# Tuning a minibinder against a Nitrosomonas DUF3293 protein

The starting design is a 63-residue minibinder that lays its second and third helices against a DUF3293 domain-containing protein from Nitrosomonas.

Target sequence: MILNNSEISPDLVTNYCRTVYQVGIGVDALNLHIDQYSKPLQELLVLKNVSNAVIVSAYNPFSQIQSHERNLTAHAALLEILRRDTVSIIESKNIDPSGFWADEKSICVFGMNIVTARALGRQFSQNAVVWIGCDAAPRIVLLR

Starting binder: DYSGLPGLSDEELAAFFRYLFENYTDAEVEKKADEILGGLDLENFIRFMPILIRVANEVDAEQ

The two are predicted to dock like this:
Amino acid sequence: MILNNSEISPDLVTNYCRTVYQVGIGVDALNLHIDQYSKPLQELLVLKNVSNAVIVSAYNPFSQIQSHERNLTAHAALLEILRRDTVSIIESKNIDPSGFWADEKSICVFGMNIVTARALGRQFSQNAVVWIGCDAAPRIVLLR
Amino acid sequence: DYSGLPGLSDEELAAFFRYLFENYTDAEVEKKADEILGGLDLENFIRFMPILIRVANEVDAEQ
Repeated sequence: MILNNSEISPDLVTNYCRTVYQVGIGVDALNLHIDQYSKPLQELLVLKNVSNAVIVSAYNPFSQIQSHERNLTAHAALLEILRRDTVSIIESKNIDPSGFWADEKSICVFGMNIVTARALGRQFSQNAVVWIGCDAAPRIVLLR
Repeated sequence: DYSGLPGLSDEELAAFFRYLFENYTDAEVEKKADEILGGLDLENFIRFMPILIRVANEVDAEQ
């Protein structure tokens, strides 16, 4: 058993780690995997001239399923905050390969530091965000 | 008590956030940001968060 200090169950953490984080739409989308280096992601960080990024979702606060309408309202609020000239975003989707969880809309935000990334995730009642450092290997960051 | 912050201009808010980043550790700033943001209605949250993001990036670029 892996010990952790968070309120989040090990089963949920396992699910977050299995999730495919698809950044972008269509054939050019990047399928990202936790703890795995992605050369296309590294190239994207270089292209955008940033050292880091975060994938954040407003769906299903605390991993508690809520209505599609509430999820879309939360997602719209997240987009309103992120609709800025000084931050670059790409629409993304969190895909559970087991099919147990429905796809979640998410947003990959380039050039956001870890302090503000954690604050953003907490304010949308998320258990975790996906942090992308300069090594271009996405990591789960637990917020609770 | 952060209840007066919505009354500040965007420039004054940015200066306040800059003061936090310059005078506190990342952990302390995170705690203070959580307290500030958690007390806001939606309209002010949408206003404050982009300012906080921008200031954090500016401070990081200077270090």

On binder helix 2, D26 rests on the target's V115, E30 and D34 pair with target arginines, and L37 leans on Q123. Helix 3 covers a largely hydrophobic patch around the target's I81, M112 and L120, then makes hydrogen bonds to G111 and N113. All structures and binding effects here come from computation, not measurement. Each mutant is built on, and compared with, the working design, meaning the best one so far.

## Helix 2 along the target's R118 to Q123

E30D shortens a binder glutamate that packs against the target's R118 and forms salt bridges with R118 and R122. Its affinity is estimated to be lower than that of the working design. No reliable bound pose emerges, but since the charge is unchanged, lost reach is a plausible cause.

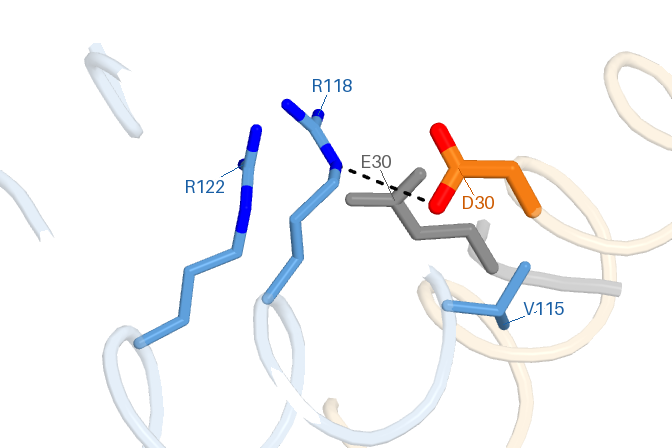
E30D near V115, R118 and R122, with the old side chain gray, the new one orange and target residues blue. Here and below, any dashes link polar atoms that lie close in one sampled model; the discussion ignores those that don't recur across predictions.

L37F puts an aromatic ring in place of the leucine lying against the target's Q123. With this substitution, binding should weaken. The complex is too uncertain to read contacts from, though a rigid ring may fit poorly here.

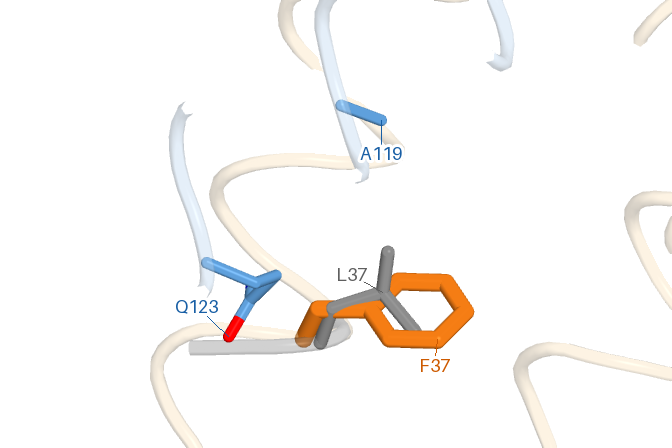
L37F beside the target's A119 and Q123.

L37A trims that same leucine to a methyl group. Predicted affinity comes out far behind the working design, again without a dependable pose. Taken with the phenylalanine result, this suggests the site suits leucine's intermediate size and shape.

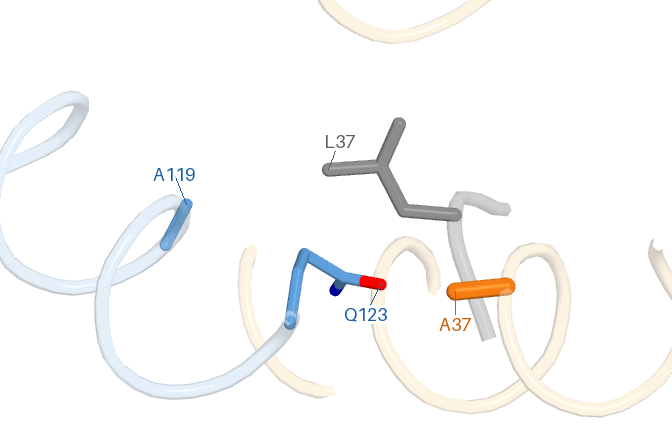
L37A with target residues A119 and Q123.

## The 38 to 47 stretch and its neighbors

G38T/I46Y changes a glycine that only grazes the target's Q123 and an isoleucine that sits on E80. In simulations of the complex, this mutant binds far more favorably and becomes the working design. T38 hydrogen-bonds to Q123, while Y46 spreads over A77, E80 and I81 and makes a backbone hydrogen bond with R84. Elsewhere, binder R54 gains a backbone hydrogen bond with D85, and A56 meets N113. Either substitution, or both, could be responsible.

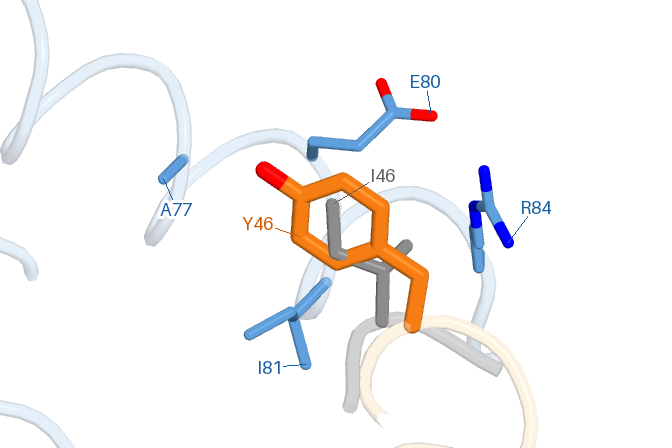
I46Y among the target's A77, E80, I81 and R84.

Y46H/R47Y replaces that tyrosine along with an arginine that just brushes the target's R84. The pair is predicted to make the binder much less sticky. H46 keeps E80 and I81 but loses A77 and R84, Y47 finds no lasting partner, and the bond between R54 and D85 disappears. Those losses may matter, but the two substitutions cannot be judged separately.

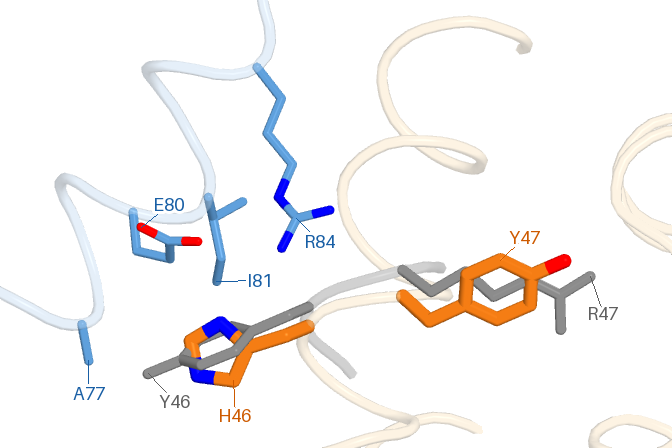
Y46H/R47Y facing the target's A77, E80, I81 and R84.

D34N/R47Y neutralizes the aspartate paired with the target's R122 and again swaps out the peripheral R47. Affinity is estimated to fall far below that of the working design, and no trustworthy pose is found. Losing the charge could hurt, but R47Y is common to this mutant and the previous one, so it is also a suspect.

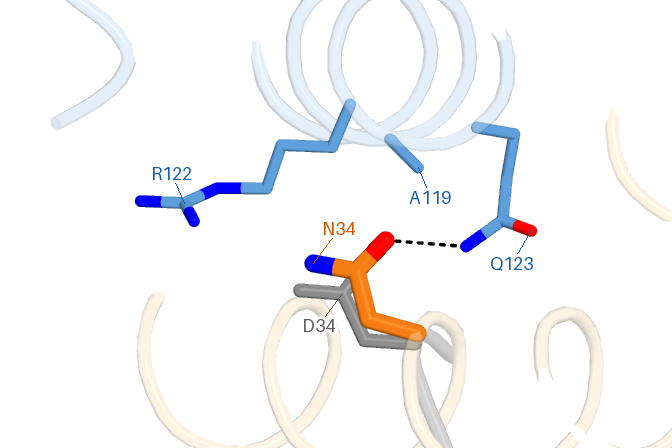
D34N near the target's A119, R122 and Q123.

E30D now goes into the G38T/I46Y background, where the glutamate still bridges the target's R118 and R122. Binding should weaken sharply. The pose is again uncertain, and the additions elsewhere apparently cannot make up for a shorter acid.

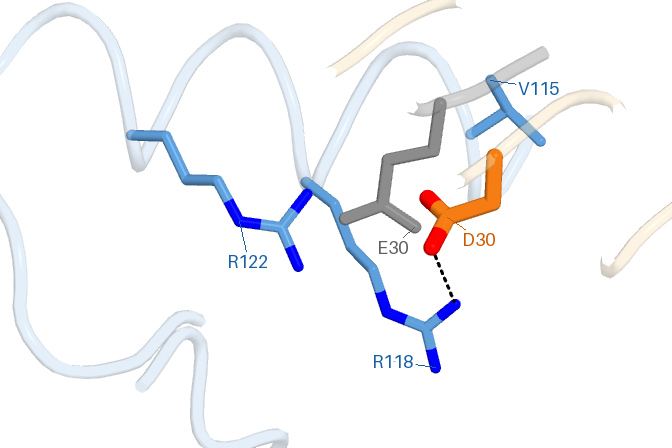
E30D with target residues V115, R118 and R122.

Y46A removes the ring that covers the target's A77, E80 and I81. Its computed affinity comes out ahead, so the working design becomes G38T/I46A. A46 touches only I81, but binder D34 trades its R122 salt bridge for side-chain and backbone hydrogen bonds with Q123, and T38 adds a backbone bond there too. M49 loses L120, and P50 loses I81. Perhaps the small residue lets the binder settle toward Q123. The ring is evidently dispensable, which hints that T38 contributed to the earlier gain.

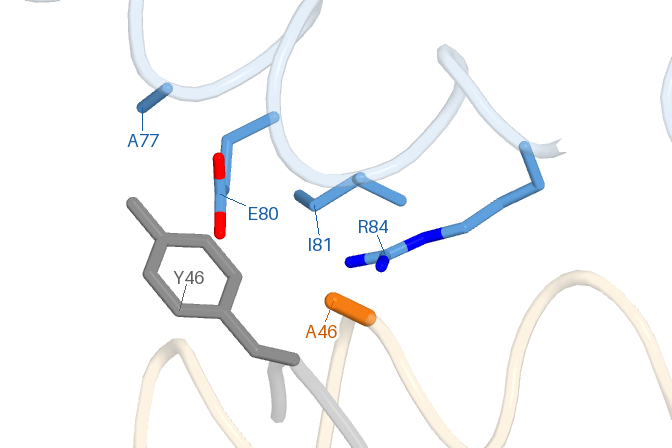
Y46A opposite the target's A77, E80, I81 and R84.

## The arginine edge and the hydrophobic patch

E30D is applied to this new working design, shortening the link to the target's R118 and R122. In simulations it binds far less favorably. The binder shifts, leaving D30 against V115 without either salt bridge, while binder D26 and V29 come off V115. D34 returns to R122, and L37 and F45 pick up A119, apparently without compensating. Glutamate's length may help hold helix 2 in register.

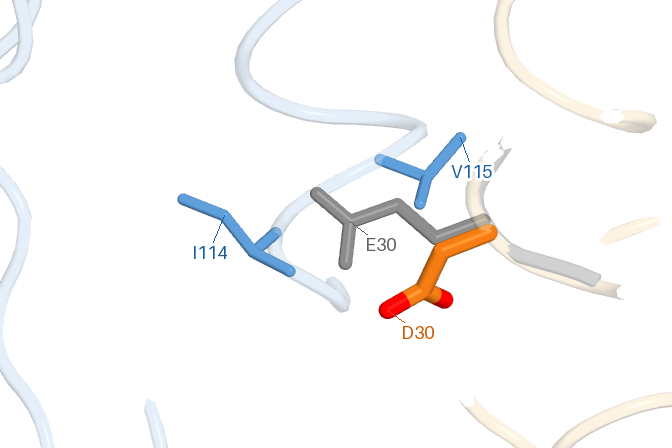
E30D near the target's I114 and V115, with the old binder laid onto the new pose.

M49F stiffens and enlarges a binder side chain resting on the target's I81. The modelled binder becomes much less sticky. F49 leaves I81 for M112, T116 and L120, while E30 loses its salt bridge to R122 and D34 its hydrogen bonds to Q123. The ring seems to gain hydrophobic contact at the expense of helix 2's polar interactions.

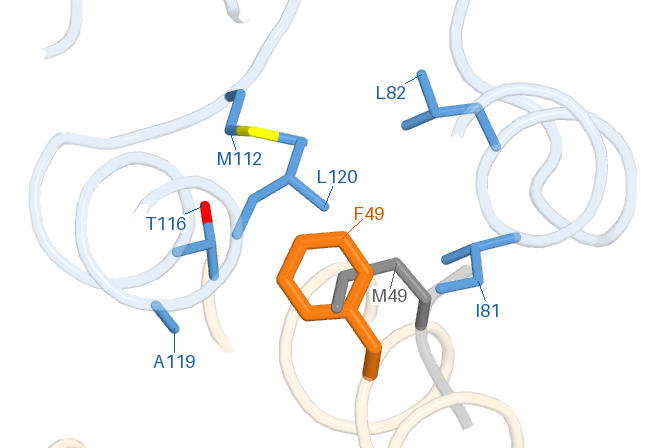
M49F amid the target's I81, M112, T116 and L120.

D26E lengthens the aspartate that sits against the target's V115. Estimated affinity is much lower than the working design's. The pose moves, E26 has no stable contact, binder V29 leaves V115, and E30 loses R118. This end of helix 2 may have room only for the shorter acid.

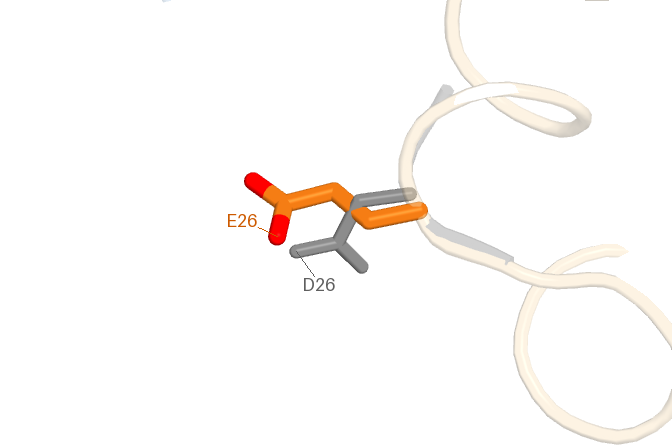
D26E with the old binder laid onto the new pose and no target residue close enough to draw.

V29I/E30D enlarges a valine touching the target's V115 and shortens the glutamate spanning R118 and R122. Binding should weaken greatly. I29 makes no consistent contact, D30 holds only R118, binder D26 loses V115, and D34 swings from Q123 to R122. E30D alone already carries a large predicted cost, so this says little about isoleucine.

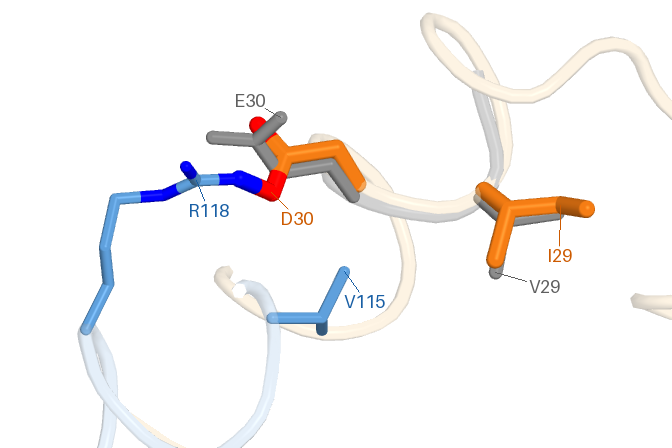
V29I/E30D beside the target's V115 and R118, with the old binder laid onto the new pose.

L42F/M49F adds rings in place of a leucine on the target's E80 and I81 and the methionine on I81. Predicted affinity comes out far behind. F42 adds A77, and F49 covers I81, M112, T116 and L120. However, binder D26 and V29 lose V115, and D34 loses its backbone bond with Q123. As with M49F alone, extra bulk appears to unseat helix 2, and L42F's own effect is unresolved.

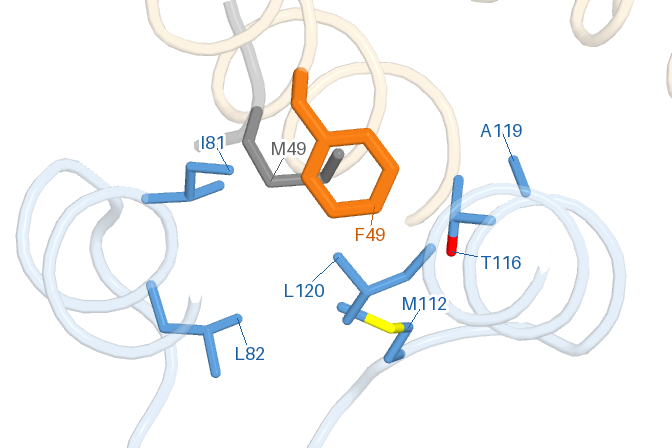
M49F from the double mutant, with the target's I81, M112, T116 and L120.

## Around Q123 and R122

F45K puts lysine in place of a phenylalanine nestled against the target's I81, L120, Q123 and F124. In simulations it binds far more favorably, and it joins the working design. K45 keeps I81 and hydrogen-bonds to Q123, although T38 loses its backbone bond there. Lysine's hydrocarbon stem can pack while its amine donates a hydrogen bond, which may suit this partly polar spot. The contacts alone don't explain so large a gain.

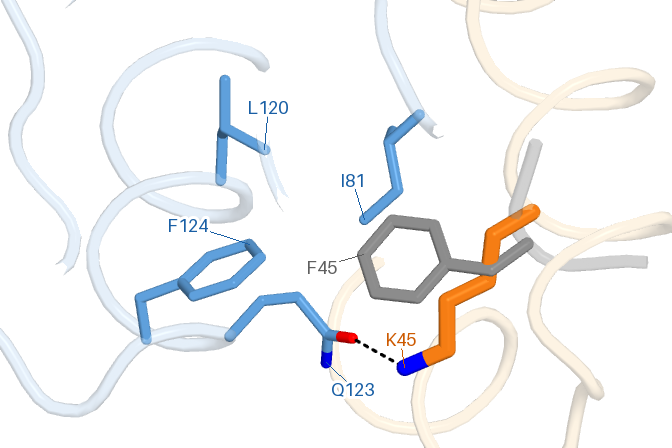
F45K among the target's I81, L120, Q123 and F124.

E30Y/P50Y replaces the glutamate held between the target's R118 and R122 and a proline lying on R84 and V87. The binder is predicted to become far less sticky, with no credible pose. Tyrosine cannot form E30's salt bridges and is much bulkier than proline, so either change could be the cause.

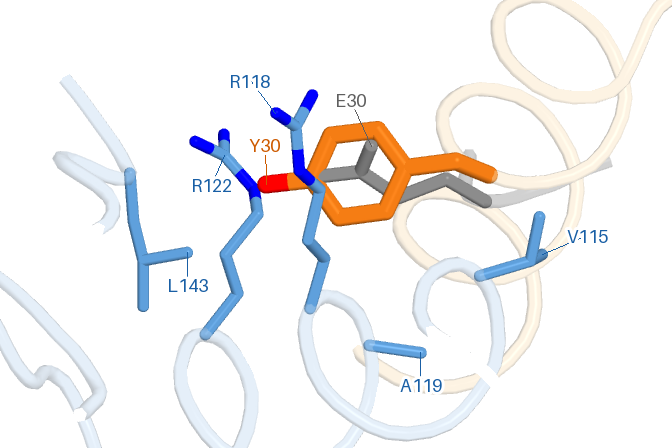
E30Y near the target's V115, R118, A119 and R122.

E30D is tested alongside K45, where the glutamate packs and pairs with both target arginines. Affinity is estimated to be far below that of the working design. D30 still touches R118 but forms a salt bridge only with R122, again suggesting that aspartate is too short to engage both.

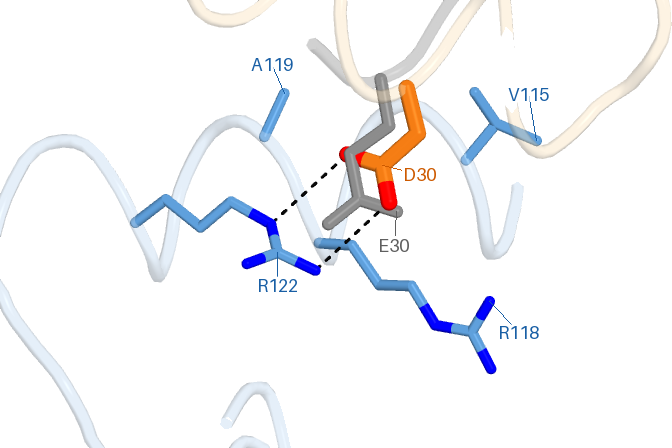
E30D facing the target's V115, R118, A119 and R122.

## What the target wants from a binder

The best design overall is G38T/F45K/I46A, with a confidently modelled interface and much stronger predicted binding than the start.

Final binder: DYSGLPGLSDEELAAFFRYLFENYTDAEVEKKADEILTGLDLENKARFMPILIRVANEVDAEQ

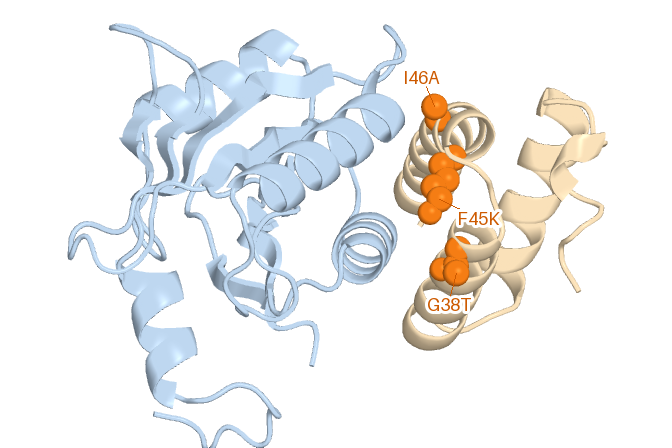
The whole final complex, with the target pale blue, the binder pale orange and side chains that differ from the start as orange spheres.

The predictions most consistently favor glutamate at binder position 30, long enough to pair with the target's R118 and R122. They also favor polar partners around the target's Q123, supplied by D34, T38 and K45, with leucine alongside at 37. Of those polar residues, only K45's benefit is isolated. The short D26 is preferred over glutamate and joins binder F21 and V29 against the target's V115.

Over the target's I81, the models prefer alanine to tyrosine at 46 and flexible methionine to phenylalanine at 49, with L42 packing nearby. Binder P50, L52 and I53 cover the target's V87, T116 and M112, while N57 and D60 hydrogen-bond to the G111 backbone and N113, though none of these was varied alone.

The predictions argue against shortening E30, lengthening D26, shrinking L37, or placing phenylalanine at 37, 45 or 49. Extra hydrophobic contact is a poor trade in these models when it disturbs helix 2's hold on the arginines and Q123.